Student: What is the target, and where is its site?

Tutor: It is a YciI family protein from Luteolibacter. The site is mostly helical, mixing charged and nonpolar side chains.

Student: Here is the target: MQFVLLIIHADPARWNSLTTDQRNEVHEACGVWHQELVDKGVAVHAVGLQAPDTTTVVRQKSGSVIVTDGPFSESKEVIGGFEIIDCASKEEAIAIAGRFPALDAGAVIEVRPTVTGPCKD

And the starting binder, a nanobody: QVQLQESGGGLVQAGGSLRLSCAASGGSIRYYYMGWFRQAPGKEREFVAASKWVLGRTYYADSVRGRFTISRDNAKNTVYLEMNSLKPEDTAVYYCAATRLAGGNLYDPSEYDFWGQGTQVTVSS

Predicted starting complex, target first:
């Protein structure tokens, strides 16, 4: 079963309270976490995203395609990346997400099952 | 594949102190989350203390907070449990446990992949 783990920077104050060495430890720990998923054959794909100020929004308005700079949401909660995993159940996916080291540093994960193929169902 | 061996258990009078050691072999504990658990006769294994390598965080069961201290020495590949102000209720077999993944429920034994054989601690009145 495939799940998307959406990695969200939910508490920037918590992250900003860390020292540079502590942030490096968190990044190192996230690398270890990811490598364990690779070694177990659970990791399908992972992508880190650049900061929200690099975002371009594309939408349809009044019959035209409109392109604007900046994030769609002005929320402080920002998607930082995602991991696609293939595991036995949602319970296992939640357990994998619960071990993500940056949860201690202001991140949260949304665990969402995938549909079959793009734009289906 | 990490192998764990506890040592330092024994008989001690109430109010006394012991230091348990958990020596690791077959792999470095640098990126491991380490825990101590204990099991008294006829009871389920219960959480004592845990050490995350990330951000230096430590966690303690309420029954041992302020009396026990978990620490690690990555250079010696060893985790310690310093036990002070021991009580008869602390009598148990103490187990060291390890897992590579961070962020889980470190007080849950099912979260740990590797276990030692245990060391007996007996606290007499």
């Amino acid at each position: 079963m495939q799940f998307v783990l959406l990695i969200i920077h939910a508490d920037p104050a918590r992250w900003n309270s860390l020292t540079t060495d502590q942030r490096n430890e968190v990044h190192e720990a996230c690398g270890v976490w990811h490598q364990e998923l690779v070694d177990k054959g659970v990791a399908v794909h992972a992508v880190g995203l650049q900061a929200p100020d690099t975002t371009t929004v594309v939408r349809q308005k009044s019959g035209s395609v409109i392109v604007t700079d900046g994030p769609f949401s002005e929320s402080k909660e920002v998607i930082g990346g995602f991991e696609i995993i293939d595991c036995a159940s949602k319970e296992e996916a939640i357990a994998i997400a619960g071990r993500f080291p940056a949860l201690d540093a202001g991140a949260v994960i949304e665990v969402r099952p995938t549909v079959t193929g793009p734009c289906k169902d | 594949q990490v192998q764990l061996q506890e040592s330092g258990g024994g008989l001690v009078q109430a109010g006394g102190s012991l230091r348990l050691s958990c020596a690791a072999s077959g792999g470095s504990i640098r990126y491991y989350y380490m825990g101590w658990f204990r099991q008294a006769p006829g009871k389920e294994r219960e959480f004592v203390a845990a050490s995350k390598w990330v951000l230096g965080r430590t966690y303690y069961a309420d029954s041992v907070r302020g009396r026990f201290t978990i620490s690690r020495d990555n250079a010696k590949n060893t985790v310690y449990l310093e036990m002070n102000s021991l009580k008869p209720e602390d009598t148990a077999v103490y187990y060291c446990a390890a897992t590579r993944l961070a962020g889980g429920n470190l007080y849950d034994p099912s979260e740990y992949d590797f276990w030692g054989q245990g060391t007996q601690v007996t606290v007499s009145s």

Tutor: Numbering is sequential along each chain. Every structure and binding effect we discuss is predicted by computer, not measured.

Student: What about p.Tyr31Phe with p.Arg100Lys?

Tutor: Binder Tyr31, in CDR1, rests on target Glu28; binder Arg100, in CDR3, forms a salt bridge with target Glu36. Computed binding holds about steady, so the parent, our best design so far, stays. Phe31 also reaches target Val32 and Lys100 keeps the bridge, while binder Ala102 leaves target Pro101.

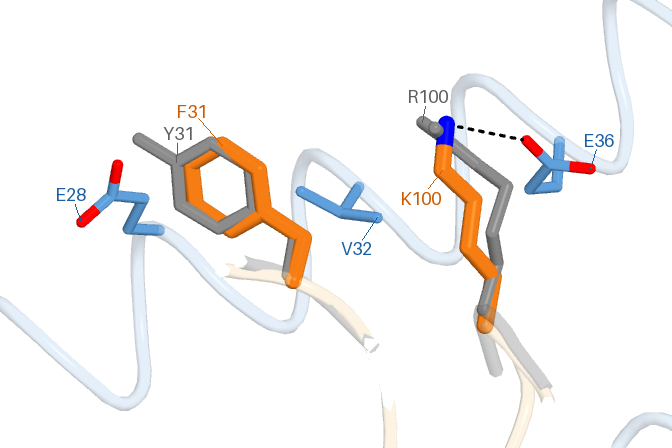
The changes p.Tyr31Phe and p.Arg100Lys, old side chains gray and new orange, with target Glu28, Val32 and Glu36 in blue. Only one of the repeated predictions is pictured each time, with dashes for its possible hydrogen bonds; a bond that most other predictions lack is treated as absent in the text.

Student: And p.Val54Ser with p.Gly103Tyr?

Tutor: Binder Val54, in CDR2, contacts target Val26 and Ala29; Gly103, in CDR3, grazes target Gly98 and Arg99. This design ranks far lower, with no reliable placement. Lost nonpolar contact or added bulk could be responsible.

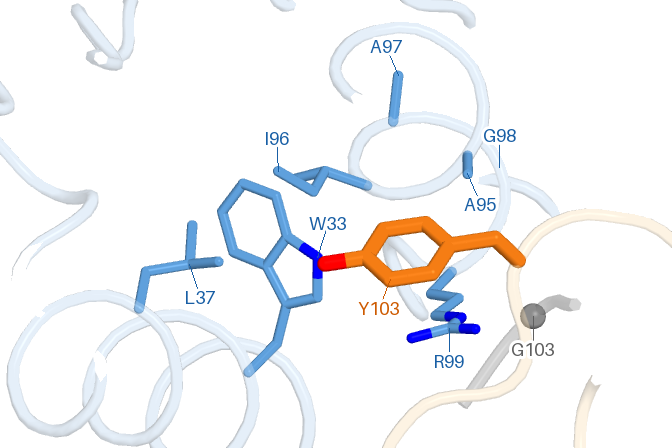
The change p.Gly103Tyr, overlaid on the parent's pose, near target Gly98 and Arg99.

Student: What does p.Leu101Tyr do?

Tutor: Binder Leu101, in CDR3, lies against target Glu36. The predicted effect is strongly negative. No dependable pose emerges; perhaps the ring fits poorly in this parent.

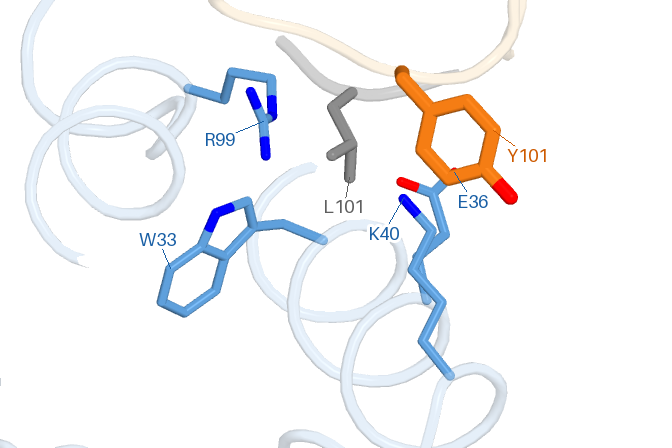
The change p.Leu101Tyr near target Glu36 and Arg99.

Student: How about p.Trp53Asp?

Tutor: Binder Trp53, in CDR2, covers target Glu28 and Ala29. Computed binding goes down sharply, leaving the pose uncertain. Aspartate probably sacrifices broad packing while bringing negative charge toward the target's glutamates.

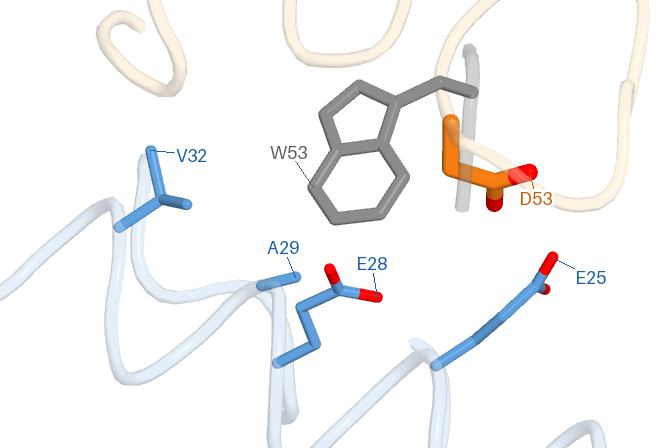
The change p.Trp53Asp, overlaid on the parent's pose, near target Glu28 and Ala29.

Student: And p.Leu55Tyr with p.Gly103Tyr?

Tutor: Binder Leu55, in CDR2, touches target Leu18, Gln22, Val26 and Asp104, and its backbone hydrogen-bonds to target Glu25; binder Gly103 makes little contact. The pair ranks far lower and cannot be placed reliably. Crowding is plausible, but neither tyrosine is tested alone.

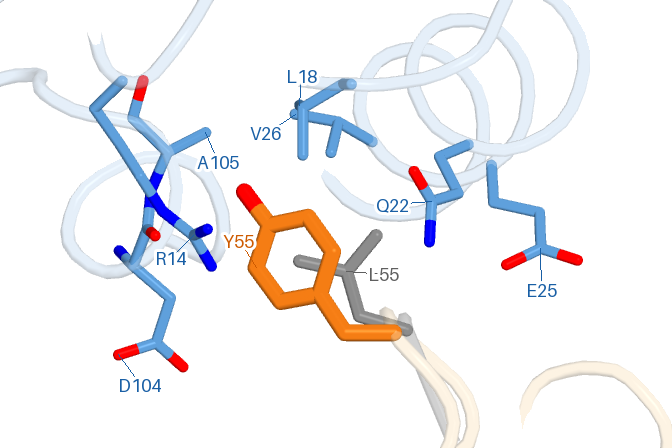
The change p.Leu55Tyr near target Leu18, Gln22 and Val26.

Student: What about p.Val54Phe with p.Arg100Lys?

Tutor: Binder Val54 meets target Val26 and Ala29, and Arg100 pairs with target Glu36. The combination is predicted to boost binding and becomes the parent. The pose shifts: Phe54 contacts target Leu18, Gln22, Val26 and Ala105, while Lys100 keeps the bridge. Binder Arg30 gains a salt bridge to target Glu25, and binder Tyr33 a hydrogen bond to target Asp104, though binder Trp53 and Leu55 lose some contacts. The ring's wider reach may help, but its effect is not isolated.

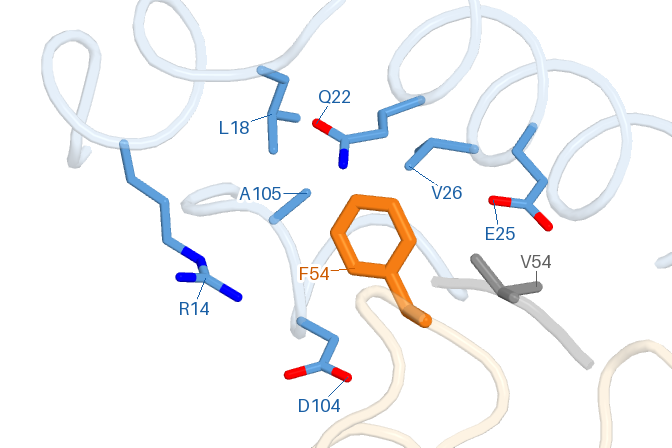
The change p.Val54Phe near target Leu18, Gln22, Val26 and Ala105.

Student: And p.Leu101Tyr on this parent?

Tutor: Binder Leu101 now sits against target Gly98. The predicted effect is roughly neutral, so the parent stays. Tyrosine keeps that contact; the shifted pose seemingly accommodates a ring the starting one did not.

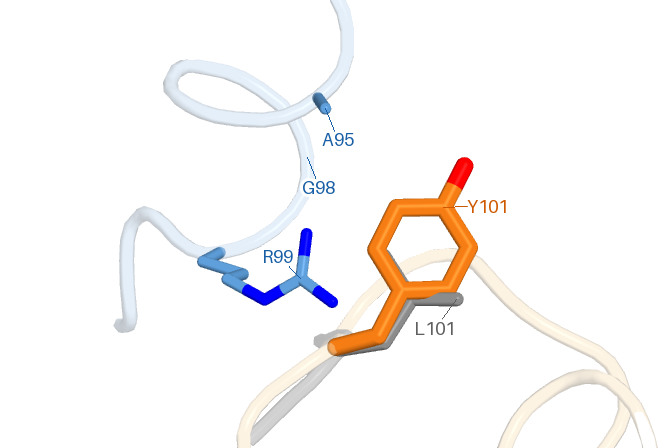
The change p.Leu101Tyr near target Gly98 and Arg99.

Student: What does p.Lys100Glu do?

Tutor: Binder Lys100 bridges to target Glu36. Computed binding goes down. Glu100 touches target Arg99 but lies near Glu36, probably turning attraction into repulsion.

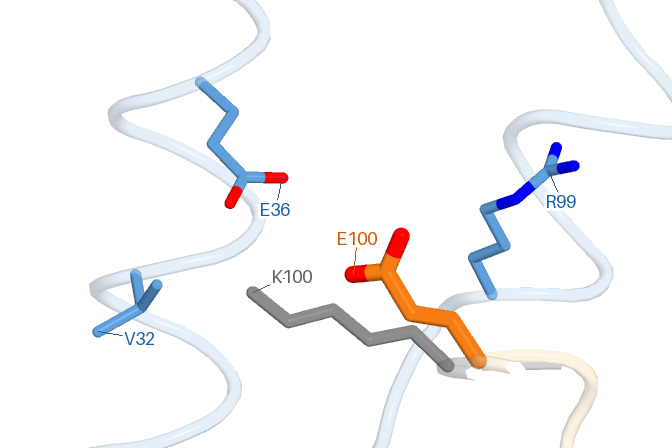
The change p.Lys100Glu near target Glu36 and Arg99.

Student: How about p.Tyr31Phe with p.Lys52Asp?

Tutor: Binder Tyr31 contacts target Glu28, Ala29 and Val32, hydrogen-bonding to the first; Lys52, in CDR2, forms a salt bridge with target Asp104. The pair is predicted to diminish binding greatly. No trustworthy pose results, but charge reversal is the likelier cause, since Phe31 was tolerated earlier.

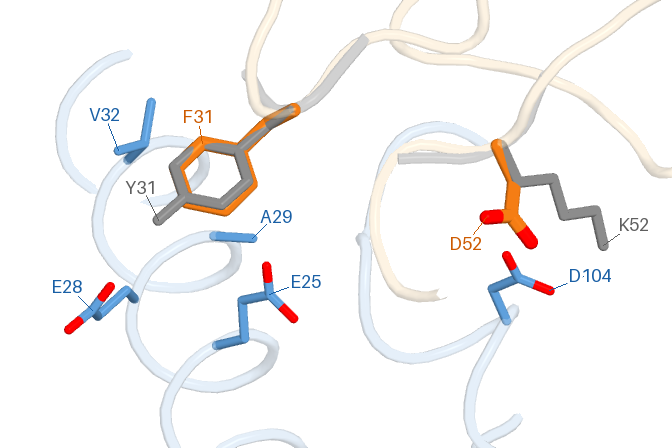
The changes p.Tyr31Phe and p.Lys52Asp, overlaid on the parent's pose, near target Glu28 and Asp104.

Student: And p.Lys100Glu with p.Leu101Ile?

Tutor: Binder Lys100 pairs with target Glu36, and Leu101 touches target Gly98. The design ranks lower. In a shifted pose, Glu100 has no stable partner, Ile101 meets target Glu36 and Arg99, and binder Arg30 and Tyr33 lose their polar links. Isoleucine apparently cannot offset the lost positive charge.

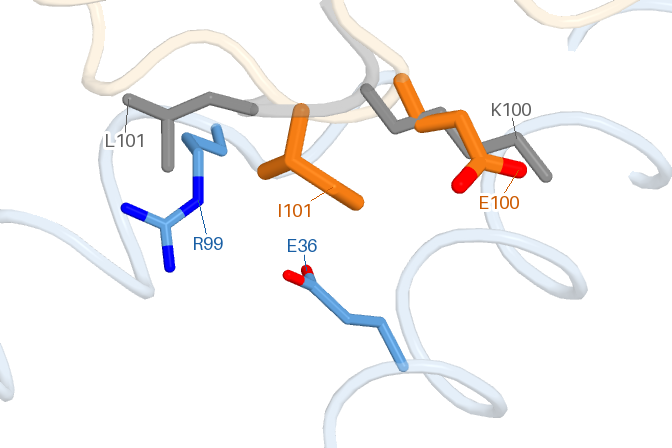
The changes p.Lys100Glu and p.Leu101Ile near target Glu36 and Arg99, with the parent overlaid on the new pose.

Student: What about p.Arg30Ser?

Tutor: Binder Arg30, in CDR1, bridges to target Glu25. Computed binding goes down steeply, with no convincing pose. Short, neutral serine presumably cannot replace arginine's attraction to this acidic helix.

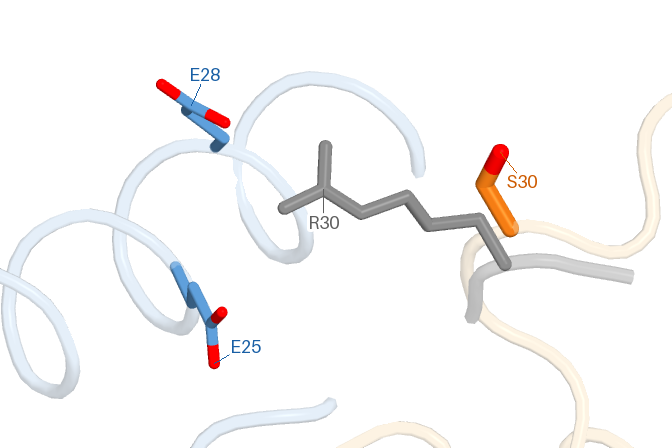
The change p.Arg30Ser near target Glu25 and Glu28.

Student: And p.Lys100Arg with p.Leu101Asn?

Tutor: Again the old residues meet target Glu36 and Gly98, respectively. The design ranks about level and is not kept. Arg100 preserves the bridge and touches target Arg99, while Asn101 only brushes the surface. Either positive side chain seems acceptable at 100.

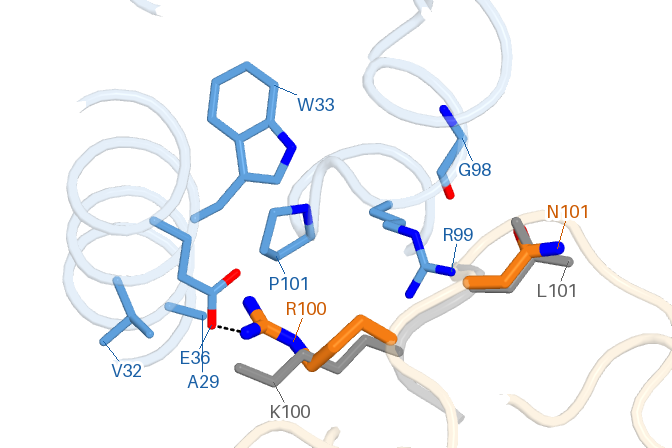
The changes p.Lys100Arg and p.Leu101Asn near target Glu36, Gly98 and Arg99.

Student: What does p.Tyr33Arg do?

Tutor: Binder Tyr33, in CDR1, hydrogen-bonds to target Asp104. The predicted effect is negative. Arg33 finds no lasting contact; binder Trp53 takes over the hydrogen bond, but binder Tyr31 and Lys52 lose some packing. A long, charged side chain may disturb its neighbours.

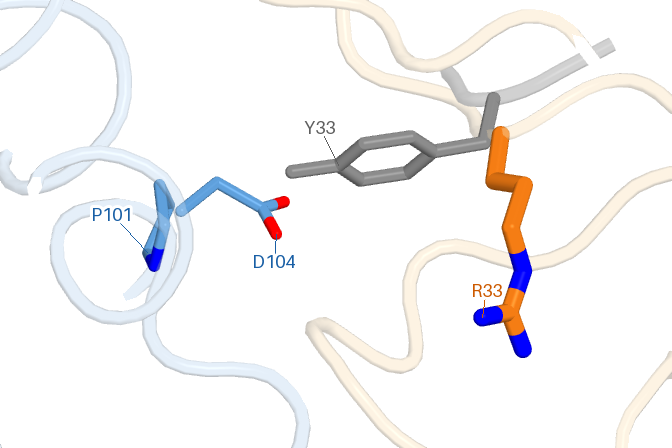
The change p.Tyr33Arg near target Pro101 and Asp104.

Student: How about p.Tyr31Phe with p.Leu101Tyr?

Tutor: Binder Tyr31 lies on target Glu28, Ala29 and Val32, and Leu101 on target Gly98. Computed binding goes up, making this the parent. Phe31 keeps its packing without the hydrogen bond to Glu28, and Tyr101 adds target Arg99. Tyr101 alone was neutral on the same parent, so Phe31 probably contributes, perhaps only in combination.

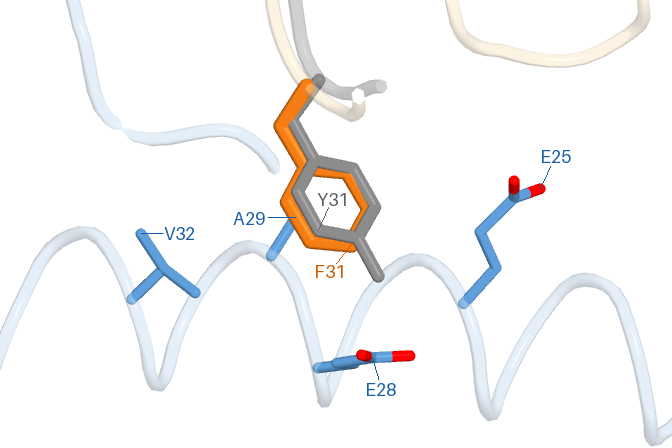
The change p.Tyr31Phe near target Glu28, Ala29 and Val32.

Student: And p.Tyr33Asn?

Tutor: Binder Tyr33 still hydrogen-bonds to target Asp104. This design ranks higher and becomes the parent. Asn33 has no persistent contact, but binder Trp53 now hydrogen-bonds to Asp104 and reaches target Val26. Arginine also allowed that bond, so asparagine's advantage may lie in being small and neutral.

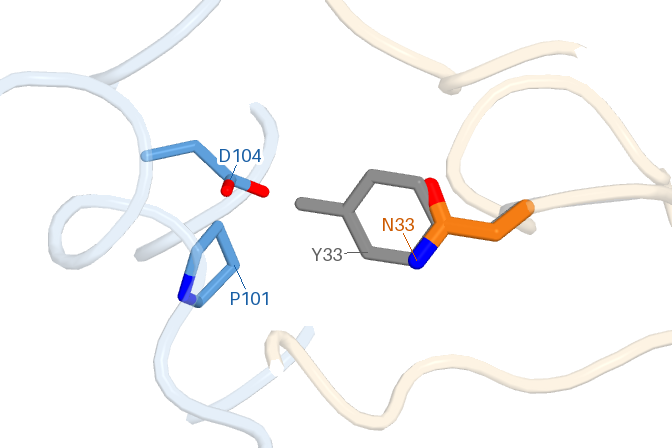
The change p.Tyr33Asn near target Pro101 and Asp104.

Student: What about p.Phe54Tyr?

Tutor: Binder Phe54 nestles among target Leu18, Gln22, Val26 and Asp104. The change is predicted to diminish binding severely. Tyr54 loses target Leu18 and Gln22, suggesting its hydroxyl suits this partly nonpolar patch poorly.

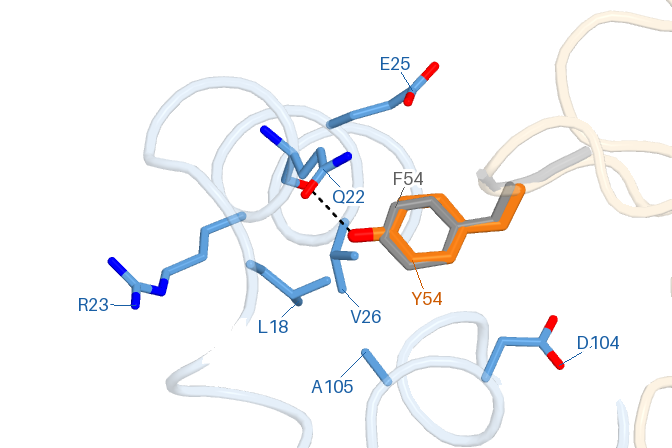
The change p.Phe54Tyr near target Leu18, Gln22, Val26 and Asp104.

Student: Which design is best overall?

Tutor: The one carrying p.Tyr31Phe, p.Tyr33Asn, p.Val54Phe, p.Arg100Lys and p.Leu101Tyr. It ranks far higher than the start, with moderate confidence in its predicted interface.

Its sequence is: QVQLQESGGGLVQAGGSLRLSCAASGGSIRFYNMGWFRQAPGKEREFVAASKWFLGRTYYADSVRGRFTISRDNAKNTVYLEMNSLKPEDTAVYYCAATKYAGGNLYDPSEYDFWGQGTQVTVSS

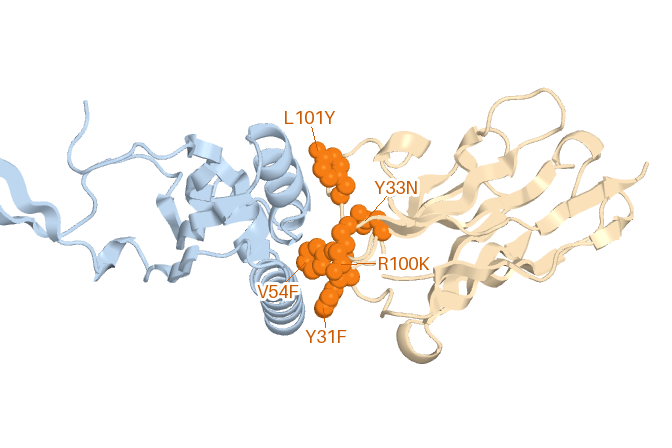
The final complex, target pale blue and binder pale orange, with side chains that differ from the start as orange spheres.

Student: What does this target want from a binder?

Tutor: The predictions favor aromatic packing: binder Phe31 against target Glu28, Ala29 and Val32; binder Trp53 across target Val26, Ala29 and Pro101; and binder Phe54 by target Leu18, Gln22 and Val26. They also favor positive side chains facing the target's acids: binder Arg30 near Glu25 or, in the final model, Glu28; Lys52 at Asp104; and lysine or arginine at 100 opposite Glu36. Small, neutral asparagine is preferred at binder position 33, while tyrosine's value at 101 depends on context.

They disfavor acids at binder positions 53, 100 and probably 52, serine at 30, arginine at 33 and tyrosine at 54. Serine at 54 and tyrosine at 55 or 103 are suspect too, though seen only in paired changes.